The target is an Rrf2 family transcriptional regulator from Atopobiaceae, annotated as an iron-sulfur cluster assembly transcription factor. The site is a largely helical, hydrophobic surface that takes in the N-terminal segment and a helix near the C-terminus, with charged residues at its edges.

Target sequence: MANMFSTKGMYALRAMADLAVHDGWVSLGDVSERQHISRKYLEQVISLMHKAGYVESLRGKGGGYRLTRKPEDYTLGEILRATEGNLAPAACLSCANESLCPQMESCTTVKVWRDLGKMTSSFLDSKTLADIARQEELPKH

The starting design is a 78-residue minibinder with two helices: SSSSSSSSAAIRQIDRFIADARNYIRFFKRLLRLGGGDPSIKRLIRALEKALRKLIRLRRRLNSSSDDDDDDDDDDDD

Here is the predicted structure of the unmutated complex.
């Protein structure tokens, strides 16, 4: 379902952004508390990032996770592909063999969706983790 | 008389696209909050919202047996 696609991706971005703004090794417990993501779900997300080589781990007390690159060296697209696989909206519908009309390629609905998919992918590949990983700017008192 | 399955397939496709568009708009609105109001995210959300409105209009036409022009007549507020 498309719903799972959005939630897991967002949690991956939030977890990676959290690692980007904290020094040293960051425990999953701390990320879980700060981001309000369950430990179990966060472990799934972090496992995908580790498998992709985007984070490294240190076992034991005082250990945790940290980024393997600078925040500006990750695109949002690559992080989302590591969690979601496919960034195109409604990609499964674009390959449907159901014929609505003889001009499926020129159908306004399909064209709109294809164009948005290209725009969405291009946008996510143009943005980096650094662009969304910001410390809270605390207002002056 | 035998065209009802074509209409049903078209309705299912449009309903799928509407659901996906709503989901993507929700996702990028959350990203906008995380990214501090980035104008490029706002532009993408506007494009998705425009596509959603178009899909809803198409969906309404498929369900309606009449072509009602009131929506296209003078809906321009500005």
């Amino acid at each position: 379902m498309a719903n799972m696609f959005s939630t897991k991706g967002m949690y991956a971005l939030r977890a990676m952004a959290d690692l980007a703004v904290h020094d040293g090794w960051v425990s999953l417990g701390d990320v879980s508390e700060r981001q309000h993501i369950s430990r179990k779900y966060l472990e799934q997300v972090i496992s995908l990032m580790h498998k992709a080589g985007y984070v490294e781990s240190l076992r034991g007390k005082g250990g945790g996770y940290r980024l393997t690159r600078k925040p500006e060296d990750y695109t949002l697209g690559e992080i989302l592909r590591a969690t979601e696989g496919n960034l195109a909206p409604a990609a499964c519908l674009s390959c449907a063999n159901e014929s609505l009309c003889p001009q499926m390629e020129s159908c306004t609905t399909v064209k709109v969706w294809r164009d948005l998919g290209k725009m969405t992918s291009s946008f996510l590949d143009s943005k980096t983790l650094a662009d969304i990983a910001r410390q809270e700017e605390l207002p002056k008192h | 008389s035998s065209s009802s399955s074509s209409s049903s397939a078209a309705i299912r496709q449009i309903d799928r696209f509407i659901a996906d568009a709503r989901n993507y708009i929700r996702f990028f609105k959350r990203l906008l909050r995380l990214g501090g109001g980035d104008p490029s995210i706002k532009r993408l959300i506007r494009a998705l919202e425009k596509a959603l409105r178009k899909l809803i209009r198409l969906r309404r036409r498929l369900n309606s047996s009449s072509d009602d022009d009131d929506d296209d007549d003078d809906d321009d507020d500005d």

All structures and outcomes here are computed, so binding is predicted rather than measured. Each variant is built on the working design, the best so far, and compared with it. Substitutions are always in the binder.

The first variant has leucine in place of Phe17, methionine in place of Phe27, isoleucine in place of Leu44 and tyrosine in place of Ala51. It is a large predicted loss. The pose shifts, with position 17 leaving the target's Thr109 and Trp113 for Ala91, and position 27 leaving Met10 and Leu80 for Phe5. The new tyrosine hydrogen-bonds to the target's Trp113, but the binder's Phe28 loses hold of Phe123 and Leu124. The disrupted aromatic packing is a plausible cause, though no one substitution can be blamed.

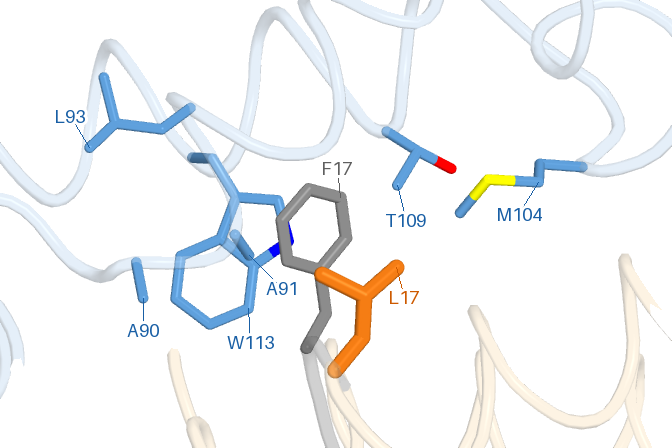
Leucine in place of Phe17 near the target's Ala91, Thr109 and Trp113, with the old side chain gray, the new one orange and target residues blue. In every panel, a dashed line is a polar contact in that particular model; a bond that most other predictions lack is treated as absent in the text.

With glutamate in place of Arg30, the prediction is essentially unchanged. Both side chains lie against the target's Met10, which suggests that this contact uses their aliphatic stems and is indifferent to the charge at the tip.

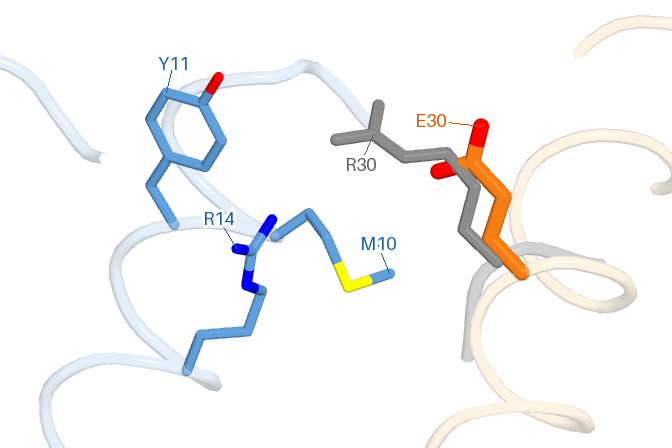
Glutamate in place of Arg30, with the target's Met10, Tyr11 and Arg14.

Next come leucine in place of Ala9, glutamate in place of Arg16, and aspartate in place of both Ser40 and Leu48, and the variant scores below the working design. Positions 9 and 16 make little or no contact. Asp40 turns the serine's hydrogen bond with the target's Lys127 into a salt bridge. Asp48, however, only grazes the target's Leu116, where leucine packs properly, and the binder's Phe28 again loses Phe123 and Leu124. A carboxylate facing that hydrophobic surface is the likeliest culprit.

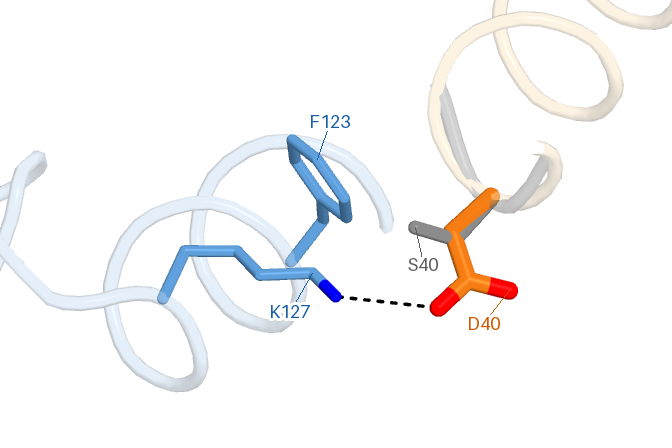
Aspartate in place of Ser40, with the target's Phe123 and Lys127.

Valine in place of Ser40, on its own, gives a predicted loss. It rests against the target's Phe123 but has no hydroxyl to offer Lys127. The lost hydrogen bond may contribute, as may a branched side chain fitting poorly near the start of the binder's second helix.

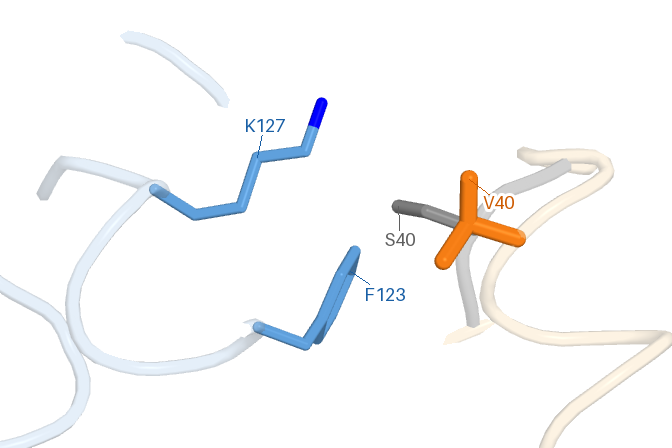
Valine in place of Ser40, with the target's Phe123 and Lys127.

A variant with arginine in place of Ala9, tryptophan in place of Gln13, glutamate in place of Phe17 and glutamine in place of Phe27 scores far below the working design. No reliable binding arrangement emerges, so there are no new contacts to read. My inference is that polar side chains cannot stand in for the rings that cover the target's Thr109, Trp113, Met10 and Leu80, although the other substitutions may contribute.

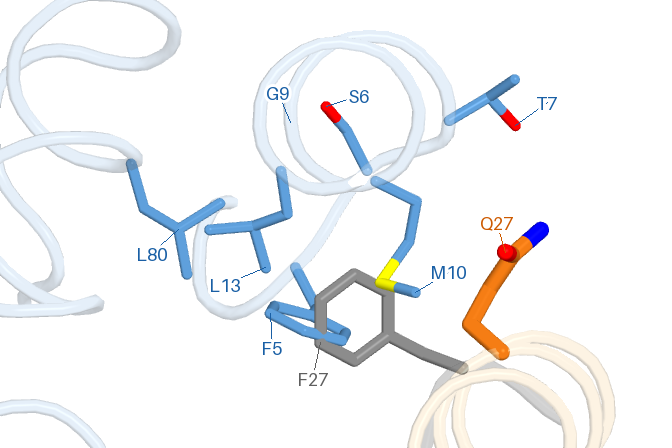
Glutamine in place of Phe27, with target residues including Phe5, Met10, Leu13 and Leu80.

Leucine in place of Phe28 produces a large predicted loss by itself. The phenylalanine, on the binder's first helix, reaches the target's Thr120, Phe123 and Leu124, whereas leucine finds no stable contact. The binder's Ala47 also comes away from the target's Met119. Hydrophobicity alone is evidently insufficient here, and the ring's reach and flat face seem to be needed.

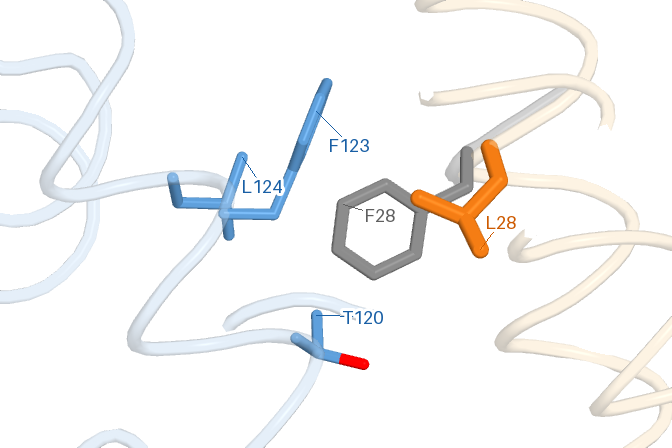
Leucine in place of Phe28, with the target's Thr120, Phe123 and Leu124.

Serine in place of Ala51 brings a predicted gain, and this variant becomes the working design. The alanine, in the second helix, packs against the target's Leu116, while the serine sits lightly beside Val112, Leu116 and Met119. The side chain stays small and no new hydrogen bond appears, so the contacts do not explain the gain.

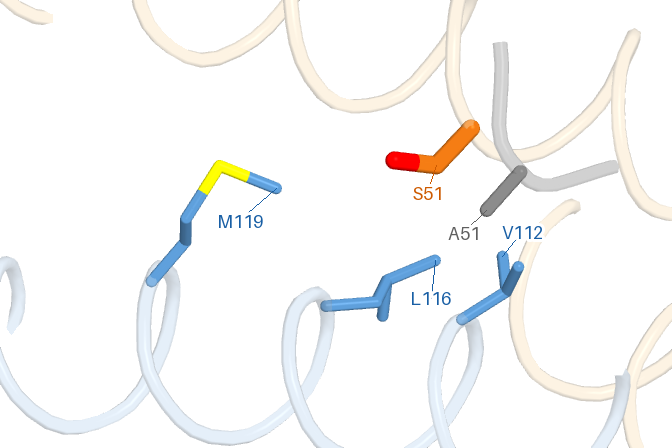
Serine in place of Ala51, with the target's Val112, Leu116 and Met119.

The next variant combines glutamine in place of Asp20, methionine in place of Tyr24, histidine in place of Leu44 and glutamine in place of Ser65. It scores above the working design, and all four are carried forward. Gln20 still lies on the target's Trp113, now without a charge. Met24 keeps the tyrosine's contacts with the target's Phe5, Leu116 and Thr120, exchanging Trp113 for Met1. His44 covers the target's Met119 and Phe123 as leucine does and adds a hydrogen bond to Thr120, while Gln65 just brushes Glu105.

The first helix also picks up contacts, including a hydrogen bond from its Asn23 to the backbone of the target's Phe5. A flexible methionine may let that helix settle, and histidine suits a hydroxyl set among hydrophobic residues, but the credit belongs to the set.

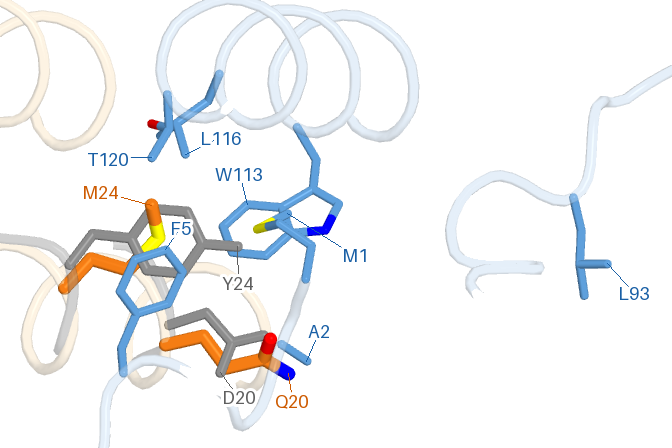
Methionine in place of Tyr24 and glutamine in place of Asp20, with target residues including Met1, Phe5, Trp113, Leu116 and Thr120.

Glutamine in place of both Arg30 and Leu62, arginine in place of Leu34 and methionine in place of Ser40 together leave the prediction about level. Gln30 removes a positive charge near the target's Arg14, but Arg34 introduces another. That arginine also trades packing on the target's Leu13 and Ile132 for a hydrogen bond to Gln35 and a salt bridge to Glu136. Gln62 loosens against the target's Glu105, and Met40 gives up the hydrogen bond to Lys127. Gains and losses may cancel, or that bond may be dispensable, in which case its absence cannot fully explain the valine result.

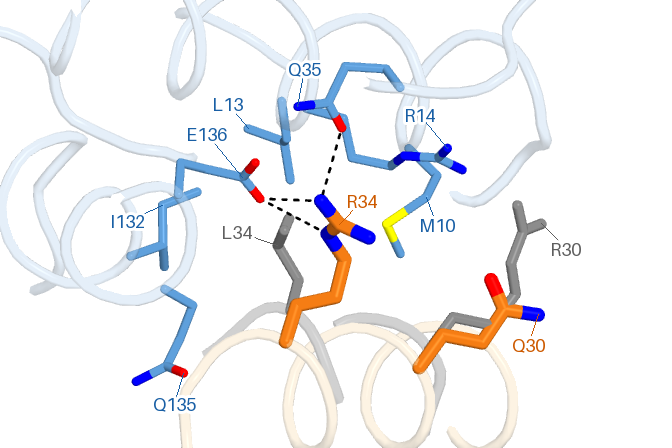
Arginine in place of Leu34 and glutamine in place of Arg30, with target residues including Met10, Arg14, Gln35 and Glu136.

Arginine in place of Ser3, phenylalanine in place of Gln20, tyrosine in place of Arg30 and isoleucine in place of Asp38 add up to a large predicted loss. Arg3 stays clear of the target, Tyr30 keeps the contact with its Met10, and Phe20 extends from Trp113 to Asn3 and Phe5. In the loop between the binder's helices, Ile38 forfeits the salt bridge to the target's Lys127. Losing that charge pair may outweigh the added packing, or the new rings may themselves be unwelcome.

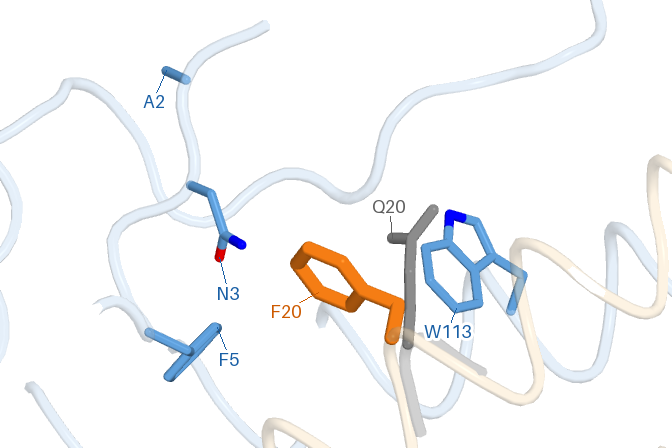
Phenylalanine in place of Gln20, with the target's Ala2, Asn3, Phe5 and Trp113.

With leucine in place of Gln13, tyrosine in place of Gln20, aspartate in place of Asn23 and glutamine in place of Asp38, the design scores below the working one. Leu13 finds the target's Leu100, and Tyr20 spreads over Asn3, Phe5, Pro89 and Trp113. Asp23 hydrogen-bonds to the target's Asn3 instead of the Phe5 backbone, and Gln38 replaces the Lys127 salt bridge with neutral hydrogen bonds to Lys127 and the Asp131 backbone. Again an aromatic at 20 comes with an uncharged residue at 38, so their effects cannot be separated.

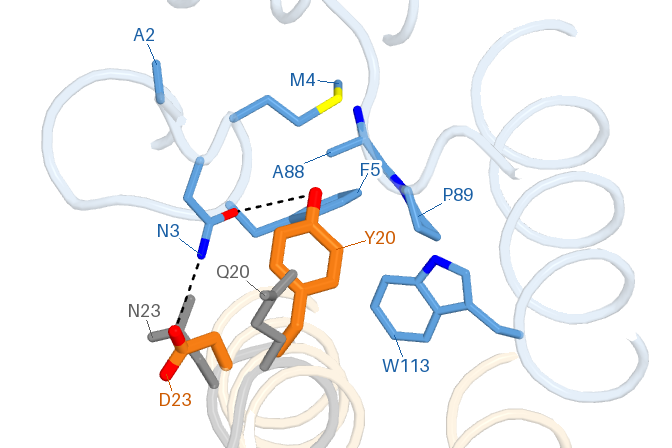
Tyrosine in place of Gln20 and aspartate in place of Asn23, with target residues including Asn3, Phe5, Pro89 and Trp113.

Asparagine in place of Gln20, aspartate in place of Ser40, methionine in place of Ala47 and lysine in place of Arg61 make no real predicted difference. Asn20 stays on the target's Trp113 and Met47 on Met119, while position 61 has no steady partner. Asp40 again pairs with the target's Lys127, and its apparent harmlessness here supports suspecting Asp48 in the earlier loss.

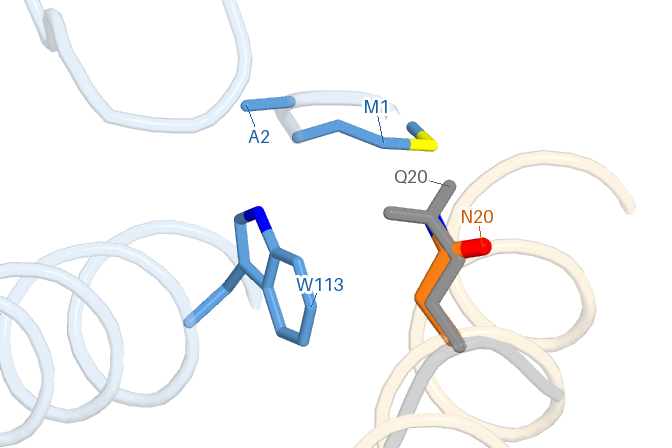
Asparagine in place of Gln20, with the target's Met1, Ala2 and Trp113.

Serine in place of Leu58 scores level with the working design. Packing on the target's Thr108 gives way to a glancing contact with Thr109, so this position, well along the second helix, probably contributes little.

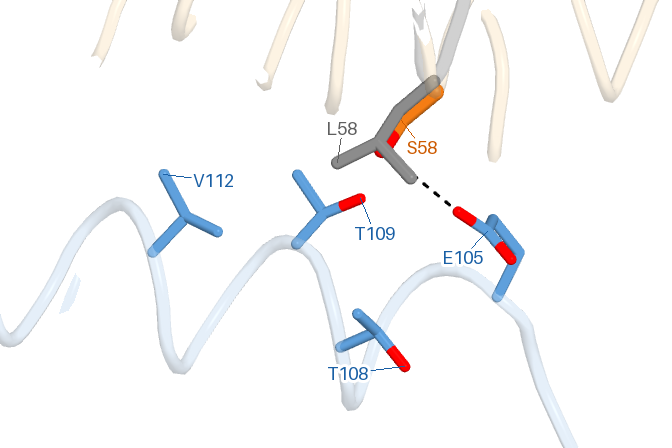
Serine in place of Leu58, with the target's Glu105, Thr108, Thr109 and Val112.

Phenylalanine in place of Leu34 is neutral in the prediction. The ring keeps the target's Arg14 and Ile132 and exchanges Leu13 for Ala17, while the binder's Leu31 loses the target's Leu76. The extra bulk seems to redistribute packing without improving it.

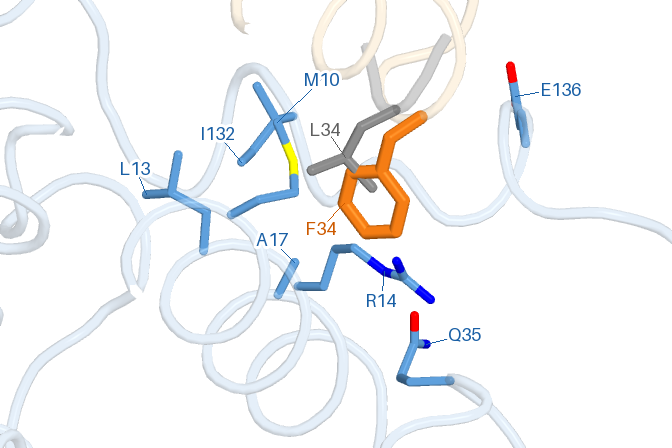
Phenylalanine in place of Leu34, with target residues including Leu13, Arg14, Ala17 and Ile132.

Glutamate in place of Arg30, now on the updated working design, again leaves the prediction flat. It keeps the contact with the target's Met10 and removes the like charge near Arg14. The binder's Arg61 gains a salt bridge to the target's Glu105, and its Leu34 loses Leu13. The apparent repulsion at position 30 therefore seems to cost little.

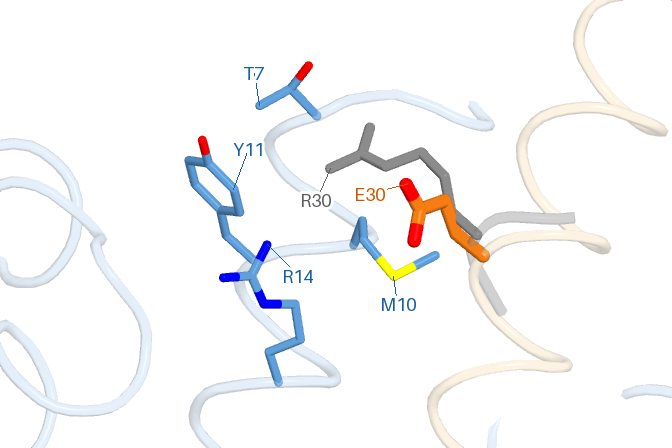
Glutamate in place of Arg30, with the target's Thr7, Met10, Tyr11 and Arg14.

For glutamate in place of Lys54, the predicted result is a tie. It sits more closely on the target's Val112 than the lysine does, but a valine offers nothing for either charge to pair with.

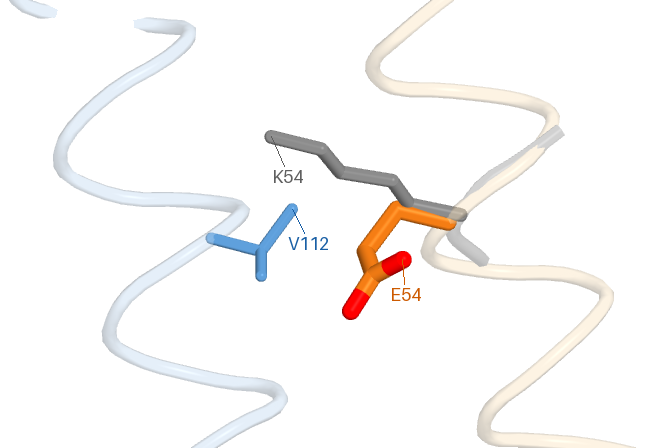
Glutamate in place of Lys54, with the target's Val112.

Arginine in place of Lys54 also scores about the same as the working design. It too packs on the target's Val112, and with both charges tolerated, the tip of this side chain probably faces solvent.

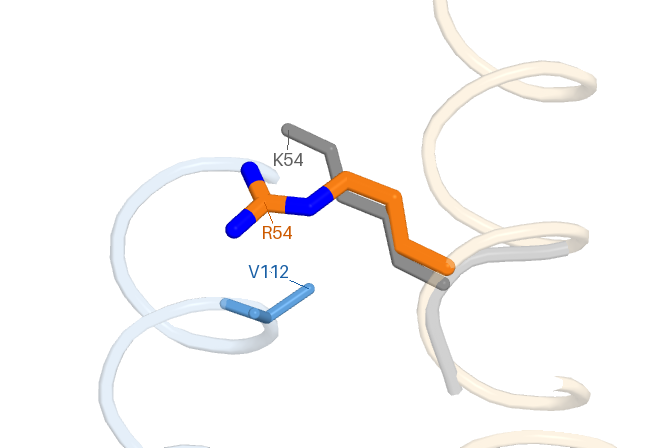
Arginine in place of Lys54, with the target's Val112.

A variant with glutamate in place of Arg30, leucine in place of both His44 and Ser51, and glutamate in place of Asp73 falls far below the working design in the prediction. Glu30 forms a salt bridge with the target's Arg14, and Glu73 makes no steady contact. Leu44 keeps the histidine's packing but cannot hydrogen-bond to the target's Thr120. Leu51 extends from the target's Leu116 to Val112 and Trp113, and the binder's Ser40 loses its bond to Lys127. Since Glu30 is neutral alone, suspicion falls on the two leucines. Bulk at 51 may wedge the helices apart, which would also fit the tyrosine variant.

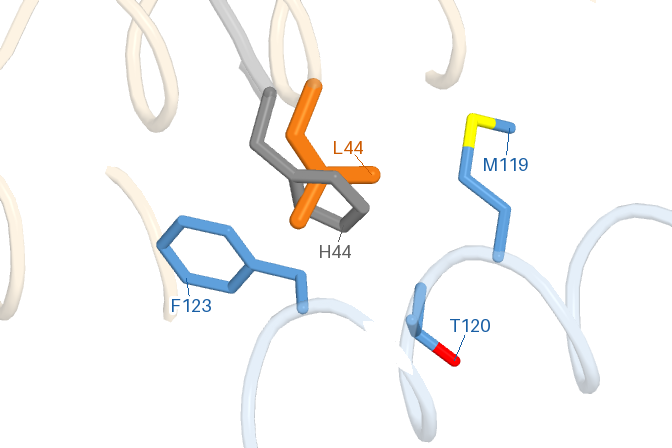
Leucine in place of His44, with the target's Met119, Thr120 and Phe123.

The best design overall carries Gln20, Met24, His44, Ser51 and Gln65. It scores far above the starting design, with a confidently predicted interface.

Its sequence is: SSSSSSSSAAIRQIDRFIAQARNMIRFFKRLLRLGGGDPSIKRHIRALEKSLRKLIRLRRRLNSQSDDDDDDDDDDDD

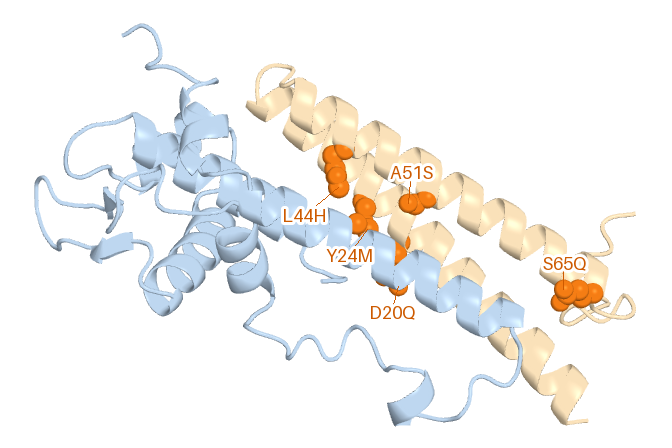
The final complex, with the target pale blue, the binder pale orange and the side chains that differ from the start as orange spheres.

Against this target, the predictions favor aromatic packing from the binder's first helix. The clearest case is Phe28 on the target's Thr120, Phe123 and Leu124, where even leucine falls well short. Phe17 on the target's Thr109 and Trp113, and Phe27 on its Phe5, Met10 and Leu80, also look worth keeping, though they are only ever changed alongside other residues.

On the second helix, the predictions favor a small residue at 51, serine over alanine, and a hydrophobic one at 48, both facing the target's Leu116. Histidine at 44, hydrogen-bonded to the target's Thr120, is favored as part of a set with methionine at 24 and glutamine at 20. Near the target's Lys127, they point to aspartate at 38 and serine or aspartate at 40. Binder positions 30, 34, 54 and 58 are tolerant, with no predicted gain from the changes tried.

The substitutions to avoid are leucine at 28 and valine at 40 and, on the weaker evidence of combined changes, bulk at 51, a charge at 48, an aromatic at 20 and loss of the charge at 38.